# Designing a minibinder against a Dabb family protein

An arginine projects from a helix of the target, a Dabb family protein from Pseudomonadota, and meets aspartates on the starting binder. Around it lie nonpolar side chains, more arginines and the edge of a strand. All structures and binding effects described here are predicted by computation, and none has been measured.

Target sequence: MSGPIRHIVMWRLRGDTPQERAAARAKVKFAFEGLRGLIDGLSHIEIGVDFSDVDYACDVVLVSEFTDRAALEAYATHPEHLRVRQELADLRIARFQVDYHAGEEPPALAGSQPHRRREVVAGE

Starting binder sequence: SRAERLRRQVYRRLRAVIRRTPSPRLRRVLAPAIPRLLRRARAAGDNSLLLKDIIANLKALDRAVERGASDREVENRVQNVAYPD

That arginine is target R85. From here on, target residues are always labelled as such, and unlabelled residues belong to the 85-residue binder. The binder's third helix lies along target P79, L82, R85, Q86 and A89. Its fourth helix reaches target D90, I93 and A94, and its short C-terminal tail meets target A76, R85, R92 and R95. Each mutant is made from the best design so far, called the current lead, and is compared with it.

## Mutant 1: N57Q

N57, on the third helix, only grazes target R85, A89 and R92. Were the binder to take on N57Q, the predicted result would be an improvement in binding, so this mutant becomes the current lead.

Q57 rests against target R85 and hydrogen-bonds to its backbone, while D85 gains contact with target H81. Glutamine's extra methylene probably brings the amide within reach of the target's main chain.

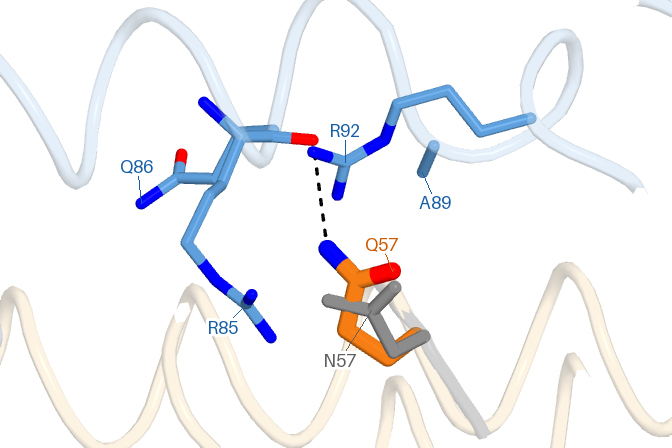
N57Q beside target R85, Q86, A89 and R92, with the old side chain in gray, the new one in orange and target residues in blue. The close-ups each come from a single predicted structure, whose polar contacts are dashed; the text counts only contacts that most of the models share.

## Mutant 2: R67G+P84Q

R67, on the third helix, sits near the like charge of target R14. In the tail, P84 lies against target A76, and its backbone hydrogen-bonds to target R95. With R67G+P84Q in place, the binder is predicted to underperform the current lead by a wide margin.

No reliable binding arrangement emerges, so contacts cannot explain the loss. Glycine may loosen the helix, or removing proline may leave the tail too flexible.

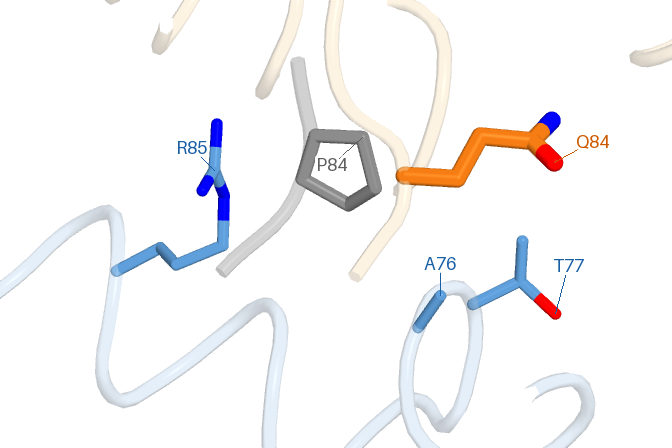
P84Q with target A76, T77 and R85.

## Mutant 3: L49M+N76G

L49, on the third helix, touches target P79. N76, on the fourth, lies against target I93 and A94 and hydrogen-bonds to the backbone of target R92 and R95. The modelled interaction between the target and the L49M+N76G variant benefits, and both substitutions are carried forward.

M49 now reaches target L82, while G76 hardly meets the strand. Flexible methionine may suit this nonpolar surface, or glycine may relieve crowding, but neither is tested alone.

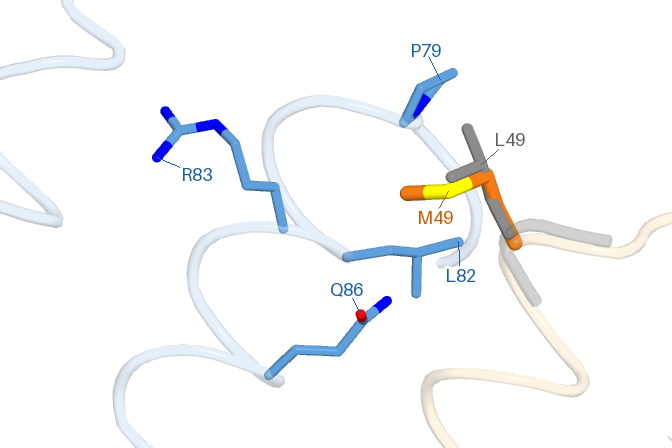
L49M with target P79, L82, R83 and Q86.

## Mutant 4: L50V+R77I

L50, on the third helix, rests on target L82. R77, on the fourth, sits near target R14, touches target D90 and hydrogen-bonds to the backbone of target A89 and D90. For the L50V+R77I variant, the interface is predicted to bind worse.

V50 contacts target T77 instead, and I77 merely brushes target R92. An isoleucine side chain cannot donate hydrogen bonds to backbone carbonyls, a plausible source of the loss.

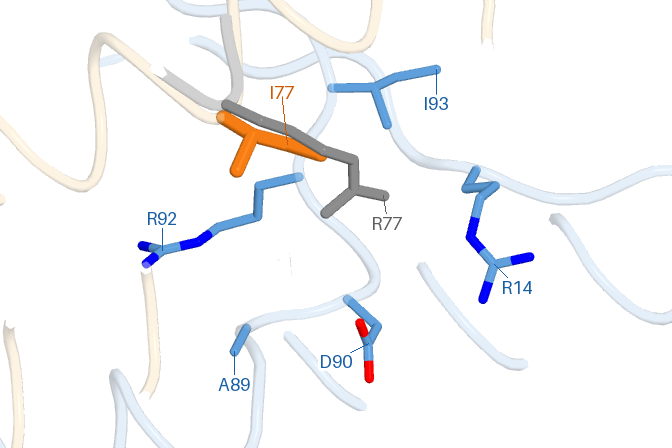
R77I with target R14, A89, D90, R92 and I93.

## Mutant 5: D85W

D85, the binder's C-terminal residue, hydrogen-bonds to target H81 and forms salt bridges with target R85, R92 and R95. D85W yields a binder expected to grip the target far less firmly than the current lead does.

The binder can no longer be placed with confidence. A bulky, neutral ring probably fits poorly where a small carboxylate sits among arginines.

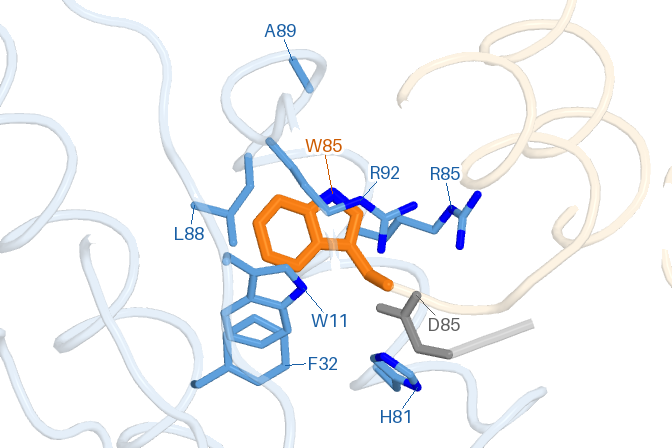
D85W with target W11, F32, H81, R85 and R92.

## Mutant 6: L50V+A82L

L50 rests on target L82, whereas A82, on the fourth helix, has no lasting contact with the target. Were the binder to adopt L50V+A82L, the computed result would be better binding, and both substitutions join the current lead.

V50 touches target T77, and the binder's new L82 still has no steady partner. The tail, however, rearranges. The backbone of Y83 now hydrogen-bonds to target R85 and R95, P84 loses its bond to target R95, and D85 leaves target H81. This new arrangement may underlie the gain, though it cannot be assigned to either substitution. Because L50V appears here too, R77I looks the likelier liability in mutant 4.

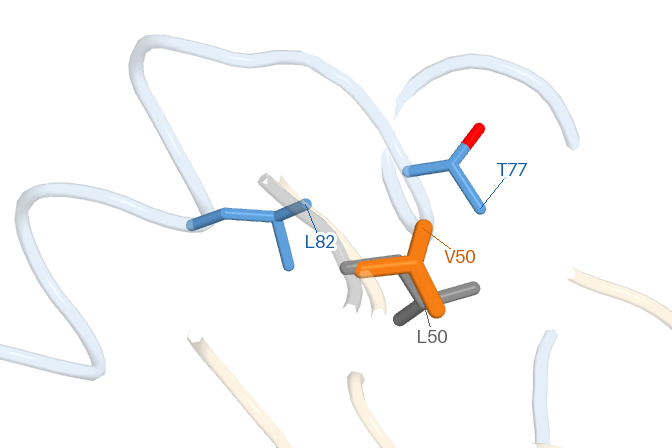
L50V with target T77 and L82.

## Mutant 7: Q57F

Q57 lies against target R85 and A89 and hydrogen-bonds to the backbone of the former. With Q57F in place, the binder is predicted to fall far short of the current lead.

F57 touches the same residues but cannot make the hydrogen bond. Nearby, A56 and A60 lose contact with target Q86 and A89, respectively. The ring probably both removes a polar anchor and displaces this stretch of helix.

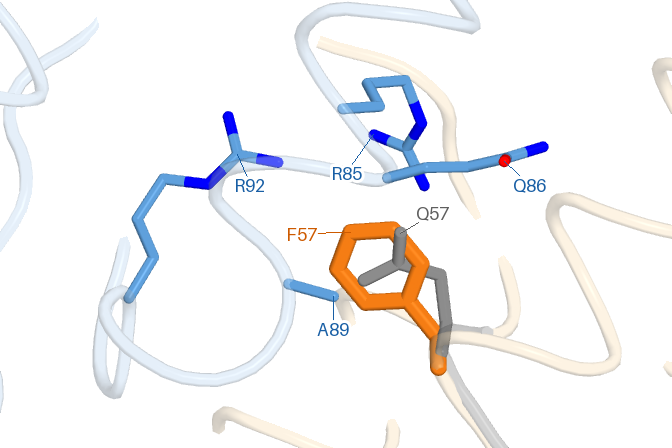
Q57F with target R85, Q86, A89 and R92.

## Mutant 8: R72K+D85S

R72, on the fourth helix, skims target I93. In the rearranged tail, D85 rests on target Y75 and A76, with its backbone bonded to target R95. The predicted interaction between the target and the R72K+D85S variant is essentially unaffected, so the current lead stays.

K72 remains peripheral, and S85 keeps the contacts with target Y75 and A76, though not the backbone bond. With D85 no longer in its earlier salt bridges, a small neutral residue seems to serve about as well.

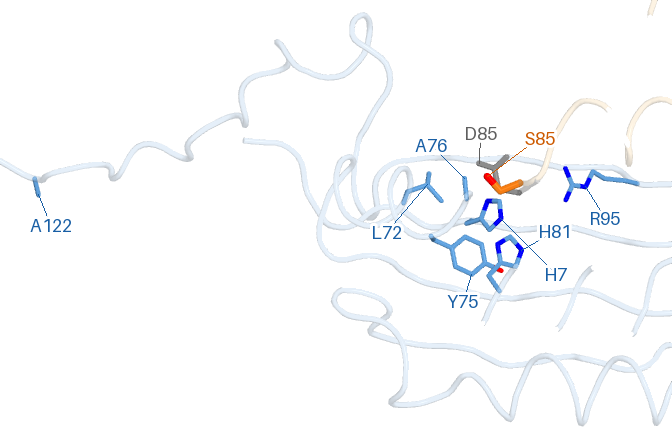
D85S with target Y75, A76, H81 and R95.

## Mutant 9: A60S+Y83W

A60, on the third helix, sits against target A89, and Y83 bonds through its backbone to target R85 and R95. For the A60S+Y83W variant, the modelled interface binds far worse.

S60 adds hydrogen bonds to the backbone of target A89 and D90, and W83 retains the bonds of Y83. Yet P84 loses its backbone bonds to target H81 and R85, and D85 leaves target A76. Disturbing the tail may cost more than serine supplies, especially since a buried hydroxyl must first give up its bonds to water.

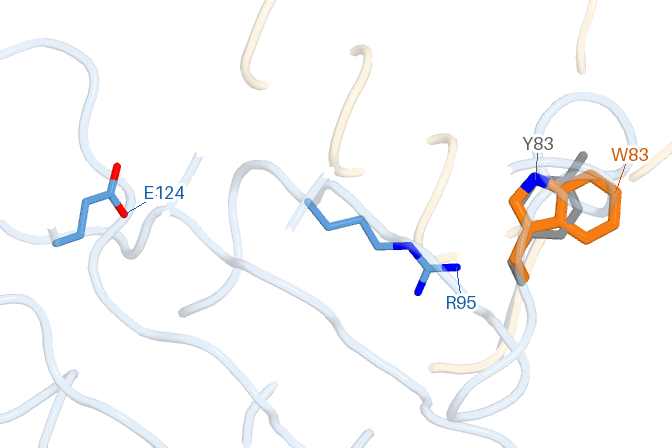
Y83W with target R95 and E124.

## Mutant 10: P84K

P84 nestles against target A76 and R85, with its backbone hydrogen-bonded to target H81 and R85. P84K yields a binder predicted to hold the target less firmly than the current lead does.

K84 scarcely reaches target A76, and its neighbours Y83 and D85 lose their backbone bonds to target R95. Proline's rigid ring probably sets the shape of the tail, whereas lysine brings flexibility and positive charge to an arginine-rich surface.

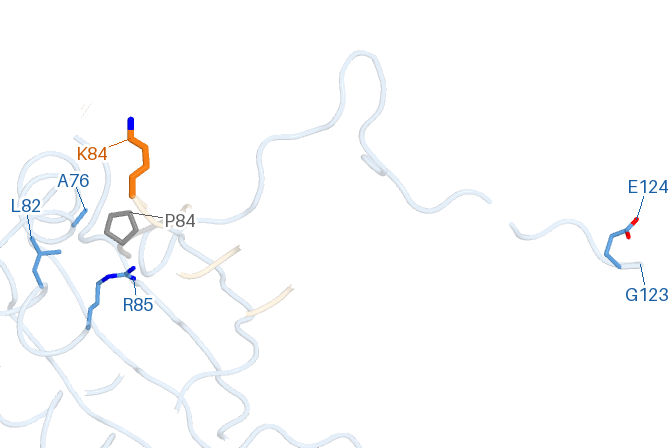
P84K with target A76, L82 and R85.

## Mutant 11: D53N+E73V

D53, on the third helix, touches target L82 and forms a salt bridge with target R85. E73, on the fourth, leans on target I93. Were the binder to take on D53N+E73V, the expected result would be a large loss of binding.

N53 hydrogen-bonds to target R85 and the backbone of target L82, but the salt bridge is gone. V73 still touches target I93, while Q57 and A60 lose packing against target R85 and A89, respectively. The missing charge at position 53 is a likely cause, although this pair alone cannot establish it.

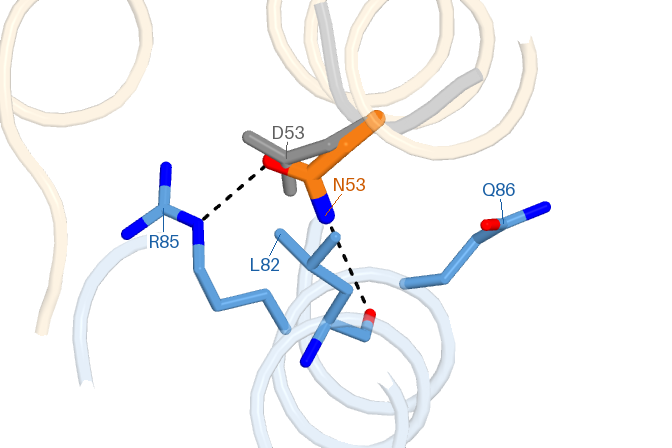
D53N with target L82, R85 and Q86.

## Mutant 12: K52Q+Y83Q

K52, on the third helix, makes glancing contact with target Q86, and the backbone of Y83 bonds to target R85 and R95. With K52Q+Y83Q in place, the binder is computed to underperform the current lead.

Q52 has no steady partner. Q83 touches and hydrogen-bonds to target R95, but the backbone bonds of Y83 vanish, as do those from P84 to target H81 and R85. Together with mutant 9, this suggests that tyrosine helps position the tail, though neither mutant isolates it.

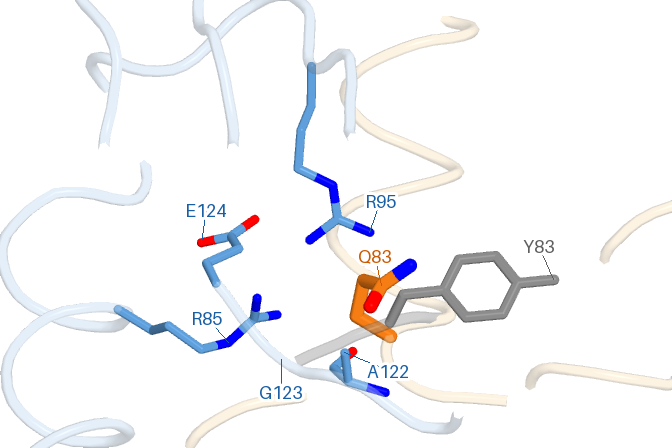
Y83Q with target R85, R95 and E124.

## Mutant 13: D53R+R77M

D53 pairs with target R85, and R77 bonds to the backbone of target A89 and D90. The predicted interaction between the target and the D53R+R77M variant suffers severely.

The complex is too uncertain for contacts to be read. On chemical grounds, R53 would likely repel target R85, and methionine could not replace the hydrogen bonds of R77.

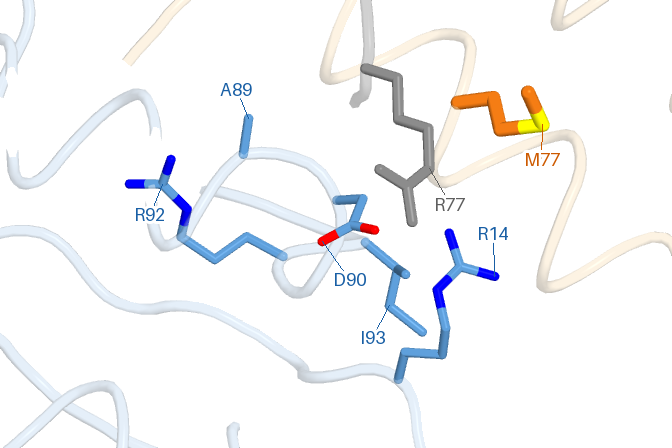
R77M with target R14, A89, D90, R92 and I93.

## Mutant 14: D53N

D53, which lies against target L82 and forms a salt bridge with target R85, now changes alone. For the D53N variant, the interface is predicted to bind far worse.

N53 again hydrogen-bonds to target R85 and the backbone of target L82. The tail shifts, so that D85 pairs with target R85 while P84 loses its packing there. Asparagine is nearly the same size as aspartate, which points to charge as the property that matters. This substitution could by itself account for the loss in mutant 11.

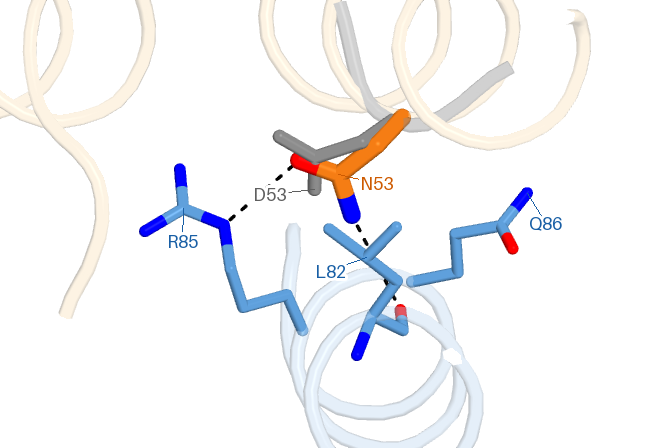
D53N with target L82, R85 and Q86.

## Mutant 15: A56M+Q57K

A56, on the third helix, touches target Q86, and Q57 bonds to the backbone of target R85. A56M+Q57K yields a binder expected to grip the target much less firmly than the current lead does.

M56 keeps its contact with target Q86. K57 hydrogen-bonds to the backbone of target R85 and A89 but places a positive charge near target R85 and R92, and A60 and R77 lose their links to target A89. Repulsion plausibly outweighs the hydrogen bonding, and methionine's bulk may contribute.

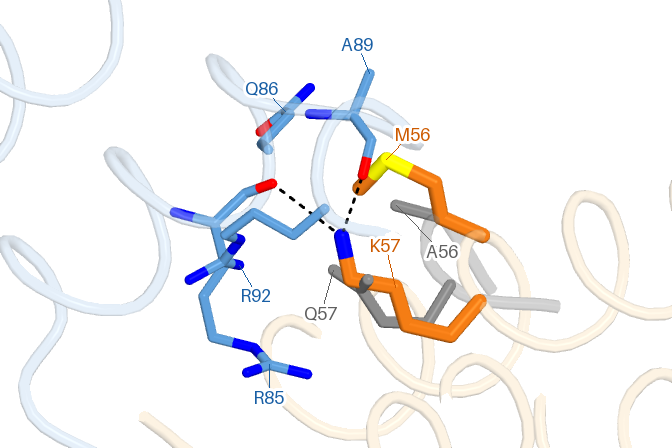
A56M+Q57K with target R85, Q86, A89 and R92.

## Mutant 16: Q57M+E73A

Q57 combines its hydrogen bond with packing against target R85 and A89, while E73 rests on target I93. Were the binder to acquire Q57M+E73A, the predicted result would be a steep drop in binding.

M57 preserves the packing without the hydrogen bond, and A73 hardly reaches target I93. R67 and R77 gain salt bridges to target D90, but P84 loses its backbone bonds. As with Q57F, nonpolar contact seems a poor replacement for the amide, although E73A may share responsibility.

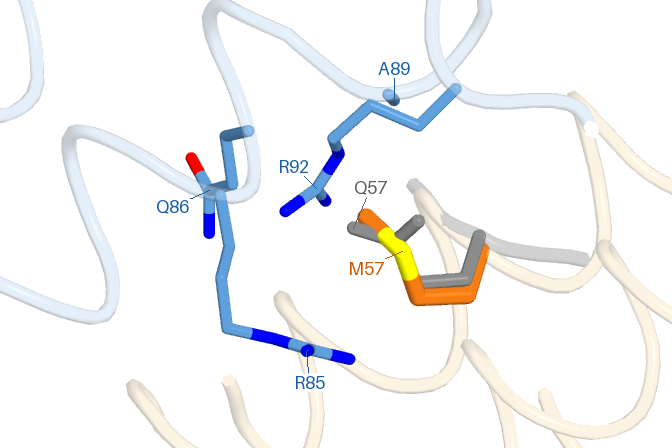
Q57M with target R85, Q86, A89 and R92.

## Mutant 17: R77Y+N80Y

R77 bonds to the backbone of target A89 and D90. One helical turn along, N80 hydrogen-bonds to the backbone of target R92 and, through its own backbone, to target R85. With R77Y+N80Y in place, the binder is predicted to trail far behind the current lead.

Y77 keeps a bond to target D90 and touches target I93. Y80 hydrogen-bonds to target W11 and lies against target R92 and R95. However, the bonds to the backbone of target A89 and R92 disappear, and M49 comes away from target L82. The rings may be too large for the helices to sit as before.

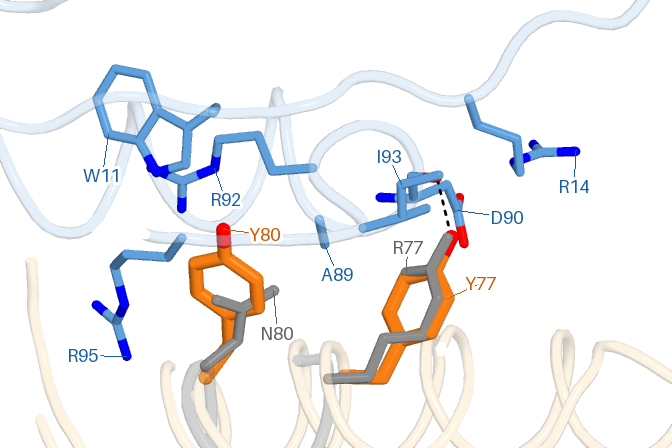
R77Y+N80Y with target W11, A89, D90, R92, I93 and R95.

## Mutant 18: D53I+Y83H

D53 forms its salt bridge with target R85, and Y83 offers its backbone to target R85 and R95. The modelled interaction between the target and the D53I+Y83H variant suffers greatly.

There is no dependable structure to interpret. Removing the carboxylate is a likely cause, consistent with every other substitution at position 53, while histidine's part remains unknown.

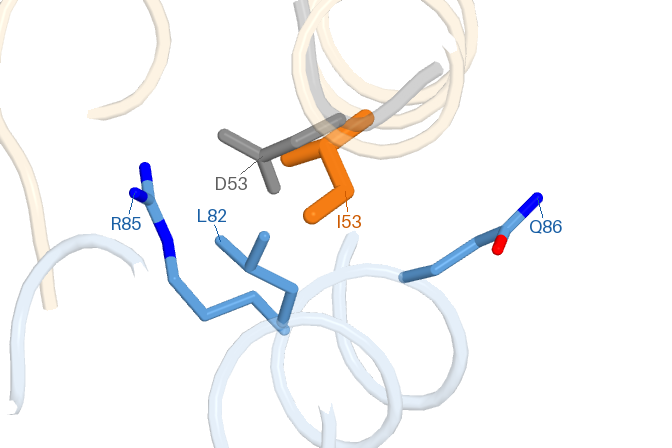
D53I with target L82, R85 and Q86.

## Mutant 19: L82E+D85M

The binder's L82 has no persistent target contact. D85 touches target Y75 and A76 and bonds through its backbone to target R95. For the L82E+D85M variant, the interface is computed to bind worse.

E82 also lacks a steady partner, while M85 keeps the contacts of D85 and adds target L72. Meanwhile, Y83 loses its bond to target R95, and P84 its bond to target H81. Either a larger terminal side chain or the change at the base of the tail could pull these backbone groups out of line.

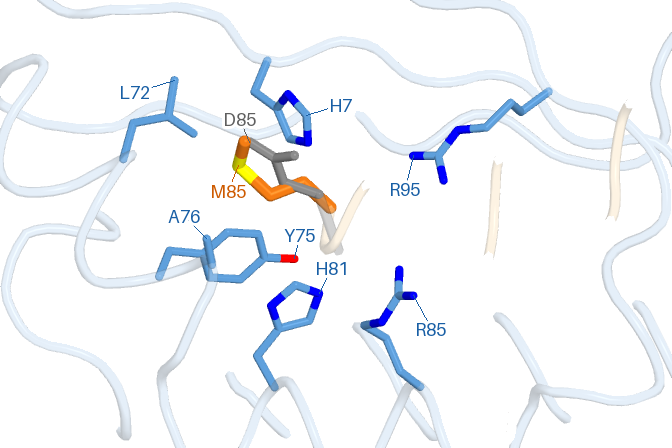
D85M with target L72, Y75, A76 and R95.

## The resulting design

The best design overall is mutant 6, which carries L49M+L50V+N57Q+N76G+A82L relative to the start. It is predicted to bind far better than the starting binder, and its interface is modelled with confidence.

Final binder sequence: SRAERLRRQVYRRLRAVIRRTPSPRLRRVLAPAIPRLLRRARAAGDNSMVLKDIIAQLKALDRAVERGASDREVEGRVQNVLYPD

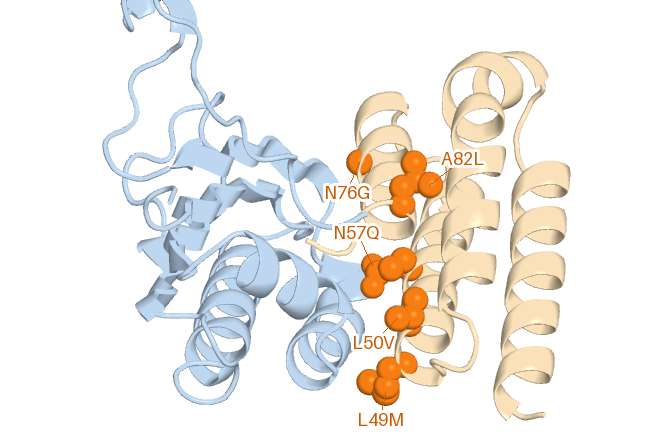
The whole final complex, with the target in pale blue, the binder in pale orange and the side chains that differ from the start as orange spheres.

## What this target wants from a binder

The predictions favor a binder organized around target R85, with aspartate at position 53 to pair with its charge and glutamine at 57 to reach its backbone. They also favor proline at 84, in a tail that offers its own backbone to target H81, R85 and R95. Each of these preferences is supported by a substitution tested alone.

Paired substitutions give more tentative guidance. They favor methionine at 49 and valine at 50 against target T77, P79 and L82, and small alanines at 56 and 60 facing target Q86 and A89. Arginine at 77 and asparagine at 80 supply hydrogen bonds to the backbone of target A89, D90 and R92. Tyrosine at 83 and a small polar residue at 85 appear to suit the tail. Glycine at 76 and leucine at 82 accompany predicted gains without making firm contacts themselves.

The predictions disfavor neutralizing position 53, bringing positive charge close to target R85, making position 57 nonpolar, and introducing bulky side chains at 77, 80 or 85. Above all, they favor preserving the central salt bridge and the backbone hydrogen bonds around it over adding new contacts at their expense.